The target was the bacterial RNA-binding protein KhpA: MSDDVVEGVADELDDDEAPAPTAEDVLAYLVESLVDDPDSVEIDSVEGRRGVSLEVRVAAGDMGRVIGRRGRMANAIRTVVRAAAVKDGVATDVDFVD

The starting binder was an antibody Fv: VH: QVQLQESGPGLVKPSETLSLTCTVSGFSVSNSFWHWVRQAPGKGLEWLGVIDFDGDPTYNTPFTSRLTISVDTSKNQFSLKLSSVTAADTAVYYCARMQMSYFAHWGQGTLVTVSS VL: EIVLTQSPDFQSVTPKEKVTITCRASQSIYSDLHWYQQKPDQSPKLLIKHASTLQSGIPSRFSGSGSGTDFTLTINSLEAEDAATYYCQQGDYTLSTFGQGTKLEIK

This is the structural model for those sequences.
């Protein structure tokens, strides 16, 4: 585990800047591209001690589109976003929440 | 707000079919992934299987020949049937909702005893 | 198949002490490791998601760490109510596995 990377990023971010901006931008693009109602997509960054949780809300009828058959789309999204977060210097996870 | 409740017979005879239903409240059964997990007395948690948005189930390998998971959207329920049961299938059965990769919502569990 | 192995299987613990429980995955699961508490006659309760994210409503004395194959659940100042069995879990929408469990009892 990398305390230096996670703690440094969390401590250094200003109030107006997302803690994982590349990851969040990629996540928004992917999710908004998949849903019927992109205007209902909400992504919140929740900072933790050692990383950033990206919480995604979509319209109830759109959840199946972002998760996909057998969960394959959600897993692909998480993989791509995890890769993007390397550029942000933080550990991230993606959570599709109600 | 999401609530899950298992129901079904608590006693099943050997060689018969164990049948349970999970009733979902506060959320549409069509909008999530629904799992069954069981726990034999004094033992750990054992994942049985899942049904997805499309009604497409996936089963843990040891159960593929005996387990059926299905959904009834009109009743907002999903169900488990386990055929050819033995005493080894005595367990508390839980239904659970998976959120991404973890289970934040569980039913209370229902004990099913397989006994003559 | 990914196997999760917990250690120890059982631990008798004194209140106020720090307790650590480990979970080792047979292959890398990144941070997709989750921890549950189960008290007698109750359903499992999610404590930690994604290795280190504390679930809402869980006391801050619980924490999680690790990535890849090695994960740790820590209780920093054990309370009597923490006597329970603890499970780690990994999975995706189509597959899930649990560790064998770690039972904590109060001395």
């Amino acid at each position: 585990m990398s305390d230096d990377v996670v703690e440094g990023v969390a401590d250094e971010l200003d109030d107006d800047e997302a803690p994982a901006p590349t990851a969040e931008d990629v996540l928004a693009y992917l999710v908004e591209s998949l849903v019927d109602d992109p205007d209902s997509v909400e992504i919140d960054s929740v900072e933790g001690r050692r990383g950033v949780s990206l919480e995604v809300r979509v319209a109830a009828g759109d959840m199946g589109r972002v998760i996909g058959r057998r969960g394959r789309m959600a897993n692909a999204i998480r993989t791509v976003v995890r890769a993007a977060a390397v550029k942000d210097g933080v550990a991230t996870d993606v959570d599709f929440v109600d | 707000q999401v609530q899950l409740q298992e129901s079904g017979p608590g006693l099943v005879k050997p060689s018969e079919t164990l049948s349970l239903t999970c009733t979902v409240s506060g959320f549409s059964v069509s909008n999530s992934f629904w799992h069954w997990v069981r726990q034999a007395p004094g033992k750990g948690l054992e994942w049985l299987g899942v049904i997805d948005f499309d009604g497409d189930p996936t089963y843990n390998t040891p159960f593929t020949s005996r387990l059926t998971i299905s959904v009834d959207t009109s009743k907002n329920q999903f169900s488990l049937k386990l055929s050819s049961v033995t005493a080894a299938d005595t367990a508390v059965y839980y239904c659970a909702r998976m959120q991404m990769s973890y289970f934040a919502h569980w039913g209370q569990g229902t004990l099913v005893t397989v006994s003559s | 198949e990914i196997v999760l192995t917990q250690s120890p299987d059982f631990q008798s613990v004194t209140p106020k002490e720090k307790v650590t429980i480990t979970c080792r995955a047979s292959q890398s699961i990144y941070s997709d490791l989750h921890w549950y508490q189960q008290k007698p006659d109750q359903s499992p309760k999610l404590l930690i998601k994604h290795a280190s994210t504390l679930q809402s409503g869980i006391p801050s004395r619980f924490s999680g760490s690790g990535s890849g194959t090695d994960f740790t659940l820590t209780i920093n100042s054990l309370e009597a109510e923490d006597a329970a069995t603890y499970y780690c879990q990994q999975g995706d929408y189509t597959l899930s596995t649990f560790g064998q469990g770690t039972k904590l009892e109060i001395k």

Residues are numbered sequentially along each chain, and the binder's are marked heavy or light. All structures and binding effects here were predicted by computation, and none was measured.

The site joined an arginine-rich stretch of helix and loop to an acidic strand and tail. In the starting model, heavy Asp56 paired with target Arg69 and Arg70, and light Asp32 with target Arg78 and Arg82. On the acidic side, light Lys49 met target Asp95, and heavy Arg97 met target Asp98. Heavy Met100 lay against target Ala74, Arg78 and Phe96, while aromatic side chains gathered around target Ile67.

Round 1 changed heavy Phe33 to His and heavy Gln99 to Tyr, and predicted affinity rose. His33 stayed against target Ile67 but left Arg70. Gln99 had hydrogen-bonded to the backbone of target Phe96, whereas the tyrosine lay along Val97 and Asp98, bonding to the latter's backbone and side chain. A ring tipped with a hydroxyl plausibly suited this partly nonpolar, partly charged tail, although neither change was tested alone. Both were kept.

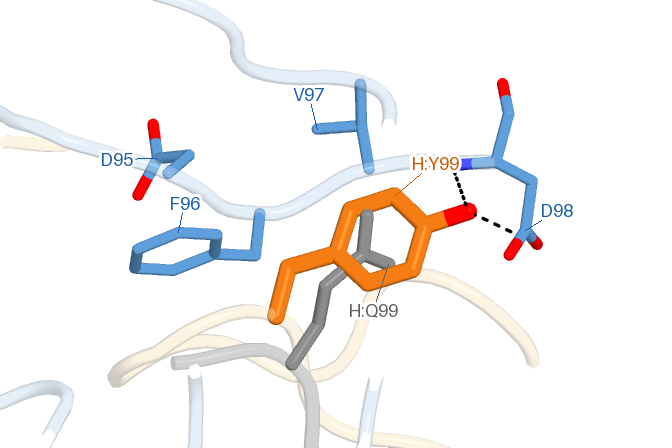
Heavy Gln99 to Tyr, with the old side chain gray, the new one orange, and target Asp95, Phe96, Val97 and Asp98 blue. Here and below, any dashes link polar atoms that lie close in one sampled model; the text goes by what most predictions agree on, which may be fewer bonds.

Round 2 changed heavy Pro57 to Leu, which was expected to give a much weaker binder than the best design so far. The proline had only grazed target Arg70, and the variant could not be placed reliably. Contacts did not explain the loss; proline's rigidity may have shaped CDR-H2.

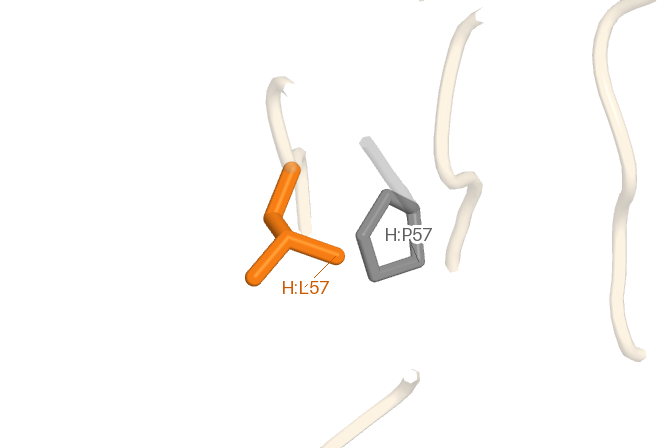
Heavy Pro57 to Leu, with no target residue near enough to draw.

Round 3 combined heavy His33 to Trp with heavy Asp56 to Asn, and predicted affinity fell steeply. No dependable complex emerged. Tryptophan may have been too large beside target Ile67, and asparagine lacked the charge that had paired with target Arg69 and Arg70.

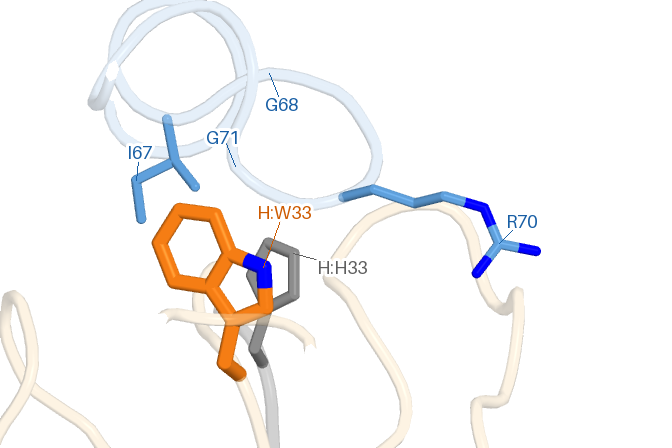
Heavy His33 to Trp, laid onto the earlier pose beside target Ile67, Gly68, Arg70 and Gly71.

In round 4, heavy Asp56 to Ser, heavy Tyr102 to Trp and light Tyr93 to Phe lowered predicted affinity greatly. Serine gave up the salt bridges to target Arg69 and Arg70. Trp102 still rested on target Asp95 and added a hydrogen bond, while Phe93 remained against target Ile67 and Gly71. The missing charge was therefore the likeliest cause, though heavy Met100 also lost touch with target Asn75.

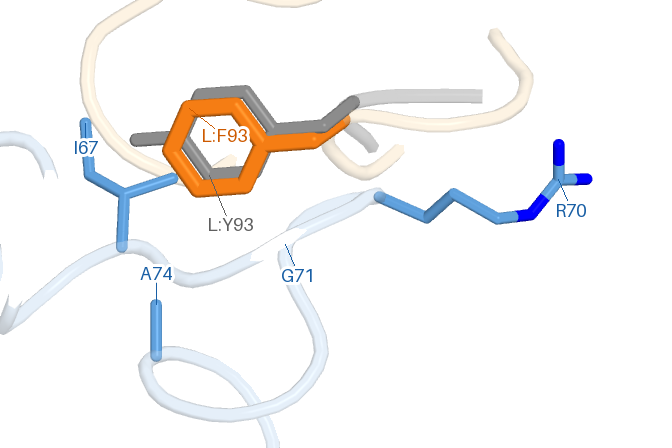
Light Tyr93 to Phe, with target Ile67, Arg70, Gly71 and Ala74.

Round 5 changed heavy Phe53 to Tyr, heavy Asp54 to Glu and light Leu54 to Met. The result was expected to be a stronger binder, and all three were carried forward. As before, the ring covered target Gly64, Gly68 and Arg69, the acid paired with Arg69, and light position 54 made no lasting contact. Nearby, heavy Asn31 traded a hydrogen bond to the backbone of target Ala60 for one to Gly64, and heavy His33 gained one to the backbone of target Gly68. The loops may have settled more snugly, but no single change could be credited.

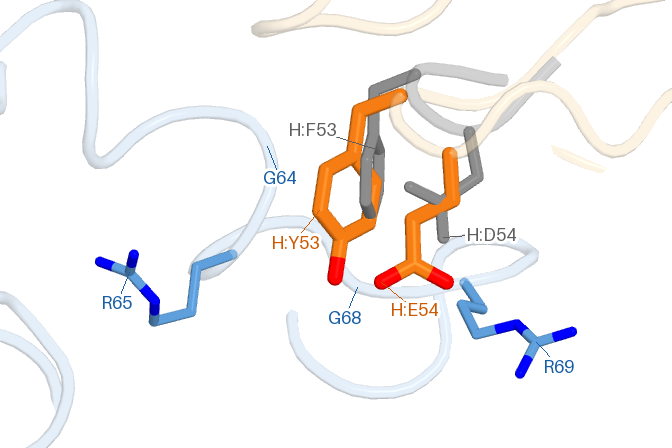
Heavy Phe53 to Tyr and Asp54 to Glu, with target Gly64, Arg65, Gly68 and Arg69.

With heavy Pro57 to Trp and heavy Tyr99 to Asn in round 6, predicted affinity dropped sharply. Trp57 made a hydrogen bond from its backbone to target Arg70, but the short Asn99 merely brushed target Phe96 and Val97, losing tyrosine's hold on Asp98. Heavy Phe27 also came away from target Ala60 and Met63. Either removing the proline or uncovering the tail could have been responsible.

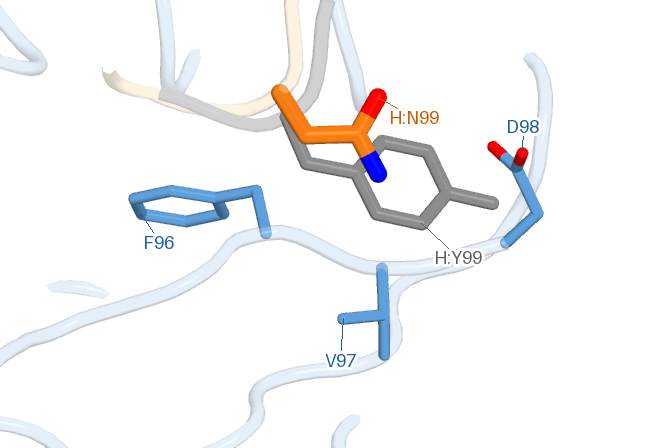
Heavy Tyr99 to Asn, with target Phe96, Val97 and Asp98.

Round 7 changed heavy Ser32 to Asn; predicted affinity rose, making this the best design so far. The serine had skimmed target Met63 and Ile67, and the asparagine touched Ala60 and Met63 just as lightly. The benefit was probably indirect: heavy Val2 and Phe27 came to rest on target Asp98, while Phe27 left target Met63 and heavy Asn31 left target Ala60.

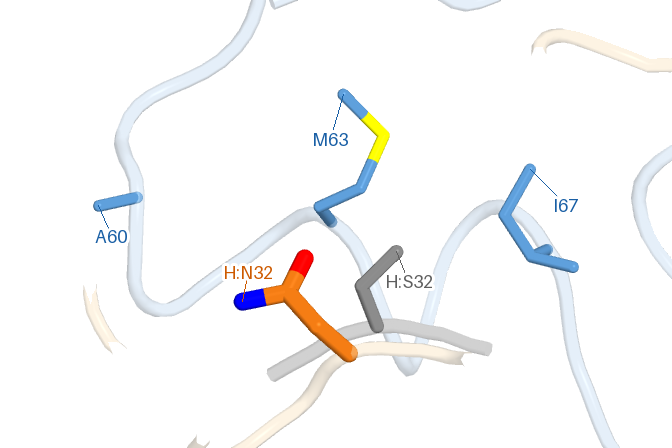
Heavy Ser32 to Asn, with target Ala60, Met63 and Ile67.

Round 8 paired heavy Tyr99 to Arg with heavy Met100 to Ile, for a large fall in predicted affinity. The variant's placement was uncertain. Arginine offered a charge for target Asp98 but removed the ring that had covered it. Flexible methionine had touched target Ala74, Asn75, Arg78, Asp95 and Phe96, a reach from helix to strand that shorter, branched isoleucine may have lacked.

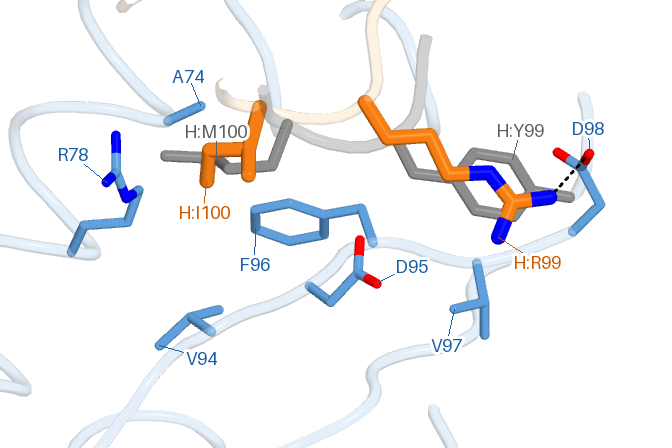
Heavy Met100 to Ile and Tyr99 to Arg, with target Ala74, Arg78 and Val94 through Asp98.

Round 9 made heavy Tyr53 to Gly, heavy Tyr102 to Lys and light Lys49 to Ser, and the design was expected to bind far more weakly. It yielded no trustworthy pose. Glycine removed the ring lying over target Gly64, Arg65, Gly68 and Arg69, and serine could not reproduce the salt bridges to target Glu55 and Asp95. A lysine replacing the ring beside Asp95 apparently did not compensate.

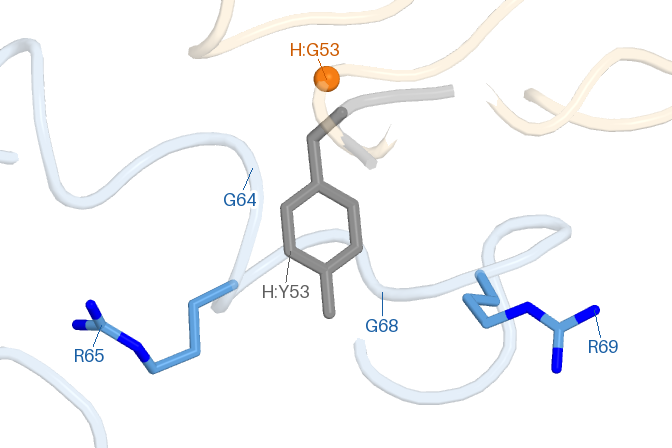
Heavy Tyr53 to Gly, laid onto the earlier pose beside target Gly64, Arg65, Gly68 and Arg69.

Round 10 tried heavy Asp56 to Glu, heavy Tyr102 to Phe and light Tyr93 to Leu. Predicted affinity fell heavily, and the binding arrangement was unresolved. The longer acid may have met target Arg69 poorly, phenylalanine lacked a hydroxyl near target Asp95, and leucine offered no flat face for target Ile67, Arg70 and Gly71. These effects could not be separated.

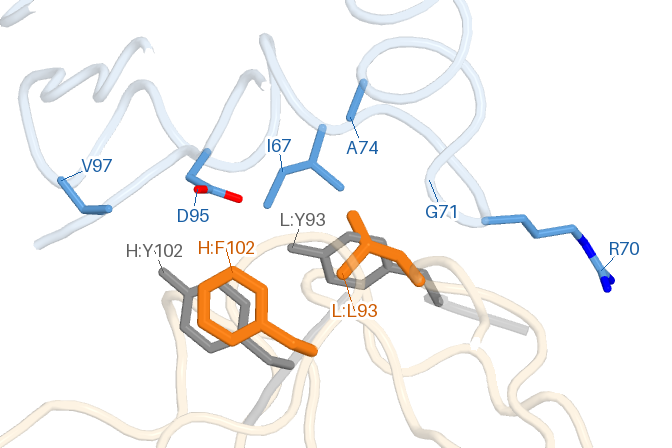
Light Tyr93 to Leu and heavy Tyr102 to Phe, with target Ile67, Arg70, Gly71, Ala74, Asp95 and Val97.

In round 11, heavy Asn31 to Phe, heavy Glu54 to Asp and heavy Arg97 to Lys gave a much weaker predicted binder. Phe31 leaned on target Ala60 and Gly61 in place of the backbone hydrogen bond to Gly64. Asp54 formed a salt bridge with target Arg69, which the glutamate by then hardly reached, and Lys97 kept the bridge to target Asp98. Heavy His33 lost its bond to target Gly68, suggesting that charge pairing could not offset a poorer fit along the target's backbone.

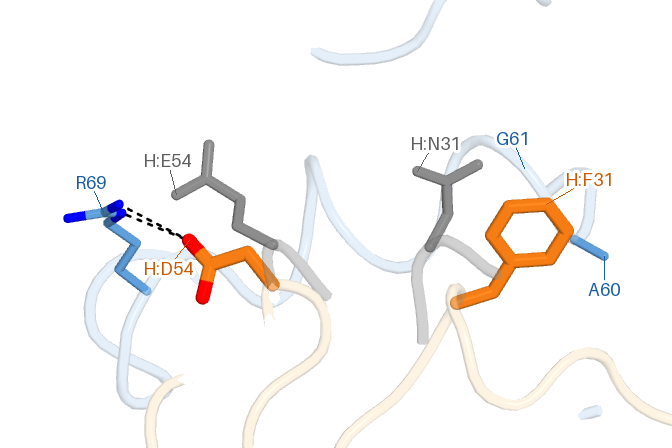
Heavy Asn31 to Phe and Glu54 to Asp, with target Ala60, Gly61 and Arg69.

Round 12 changed heavy Thr58 to Asp, and predicted affinity plunged. Threonine had hydrogen-bonded to target Arg70, yet an acid there left no convincing complex. It may have crowded the negative charges of heavy Asp52, Glu54 and Asp56, or disturbed the local backbone.

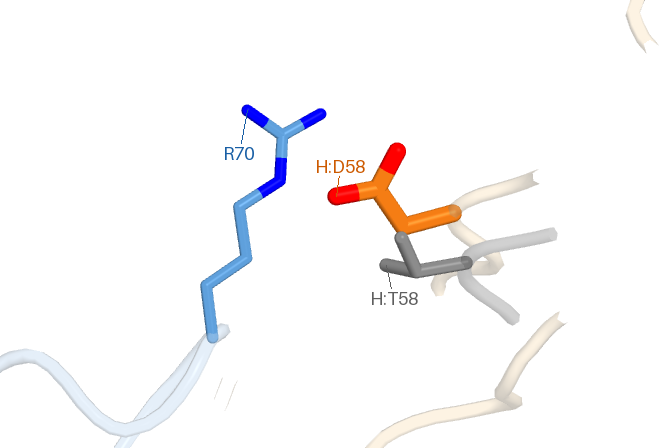
Heavy Thr58 to Asp, with target Arg70.

Round 13, light Ile29 to Val, left predicted affinity essentially unchanged. Neither side chain engaged the target consistently, and the isoleucine stayed.

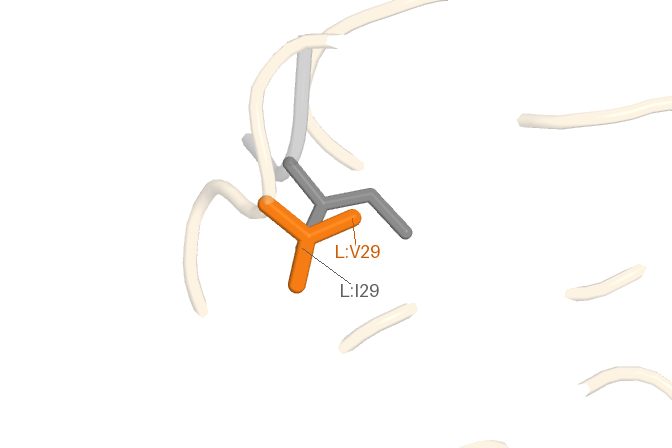
Light Ile29 to Val, with no target residue near enough to draw.

Round 14 changed heavy Phe27 to Arg, heavy Glu54 to Trp and light Ser52 to Asp, and was expected to yield a far weaker binder. Arg27 left target Ala60 but formed a salt bridge with Asp98. Trp54 lay on target Arg69 and light Asp52 paired with target Arg50, where their predecessors had made only glancing contact. However, heavy His33 lost its bond to target Gly68, and heavy Tyr53 slipped off target Arg65 and Gly68, which may have outweighed the gains.

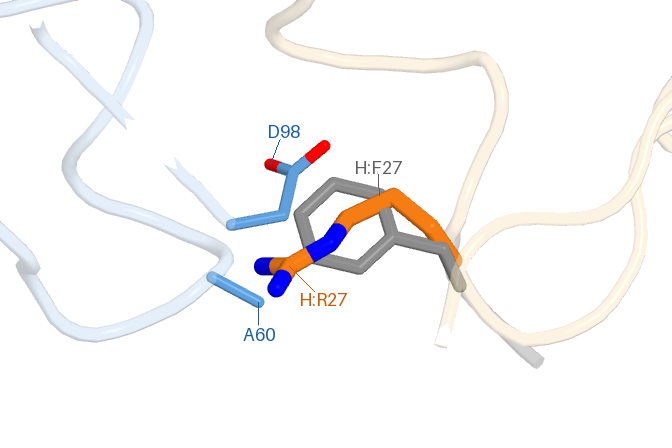
Heavy Phe27 to Arg, with target Ala60 and Asp98.

Round 15 changed heavy His33 to Asp, with a steep drop in predicted affinity. The variant could not be positioned with confidence. Histidine had rested on target Ile67 and bonded to the Gly68 backbone; aspartate probably put an unsatisfied charge against nonpolar surface and backbone carbonyls.

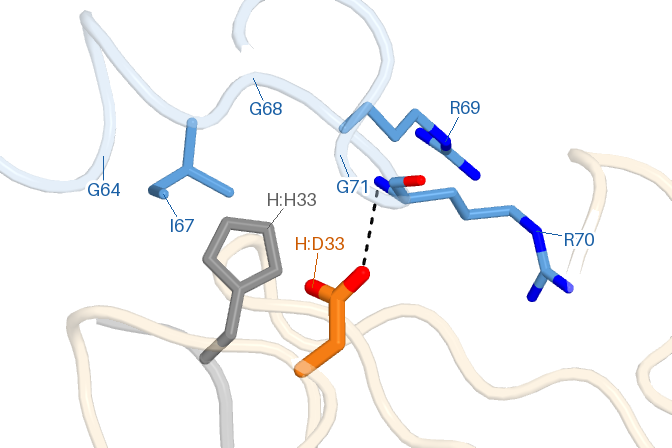
Heavy His33 to Asp, with target Gly64 and Ile67 through Gly71.

The best design overall came from round 7 and was expected to be a much stronger binder than the start. It carried heavy Ser32 to Asn, Phe33 to His, Phe53 to Tyr, Asp54 to Glu and Gln99 to Tyr, plus light Leu54 to Met.

Its sequence was: VH: QVQLQESGPGLVKPSETLSLTCTVSGFSVSNNHWHWVRQAPGKGLEWLGVIDYEGDPTYNTPFTSRLTISVDTSKNQFSLKLSSVTAADTAVYYCARMYMSYFAHWGQGTLVTVSS VL: EIVLTQSPDFQSVTPKEKVTITCRASQSIYSDLHWYQQKPDQSPKLLIKHASTMQSGIPSRFSGSGSGTDFTLTINSLEAEDAATYYCQQGDYTLSTFGQGTKLEIK

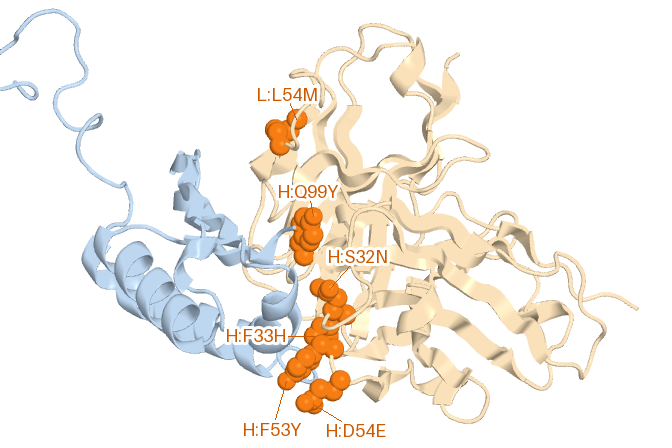
The final complex, with the target pale blue, the binder pale orange and side chains differing from the start as orange spheres.

Along target Gly64 to Gly71, the predictions favored a close fit: heavy Asn31 and His33 hydrogen-bonding to the backbone, heavy Asn32 between them, and aromatic rings at heavy 53 and light 93. Target Arg69 and Arg70 were best served by heavy Asp56 and neutral Thr58, with Pro57 retained. The target's strand and tail favored tyrosines at heavy 99 and 102, flexible heavy Met100, and positive charges at heavy 97 and light 49, while light Asp32 answered target Arg78 and Arg82. Many of these preferences rested on grouped changes or modelled contacts alone. The clearest things to avoid were leucine at heavy 57 and aspartate at heavy 33 or 58, and designs that gained salt bridges while losing their hold near target Gly68 were also disfavored.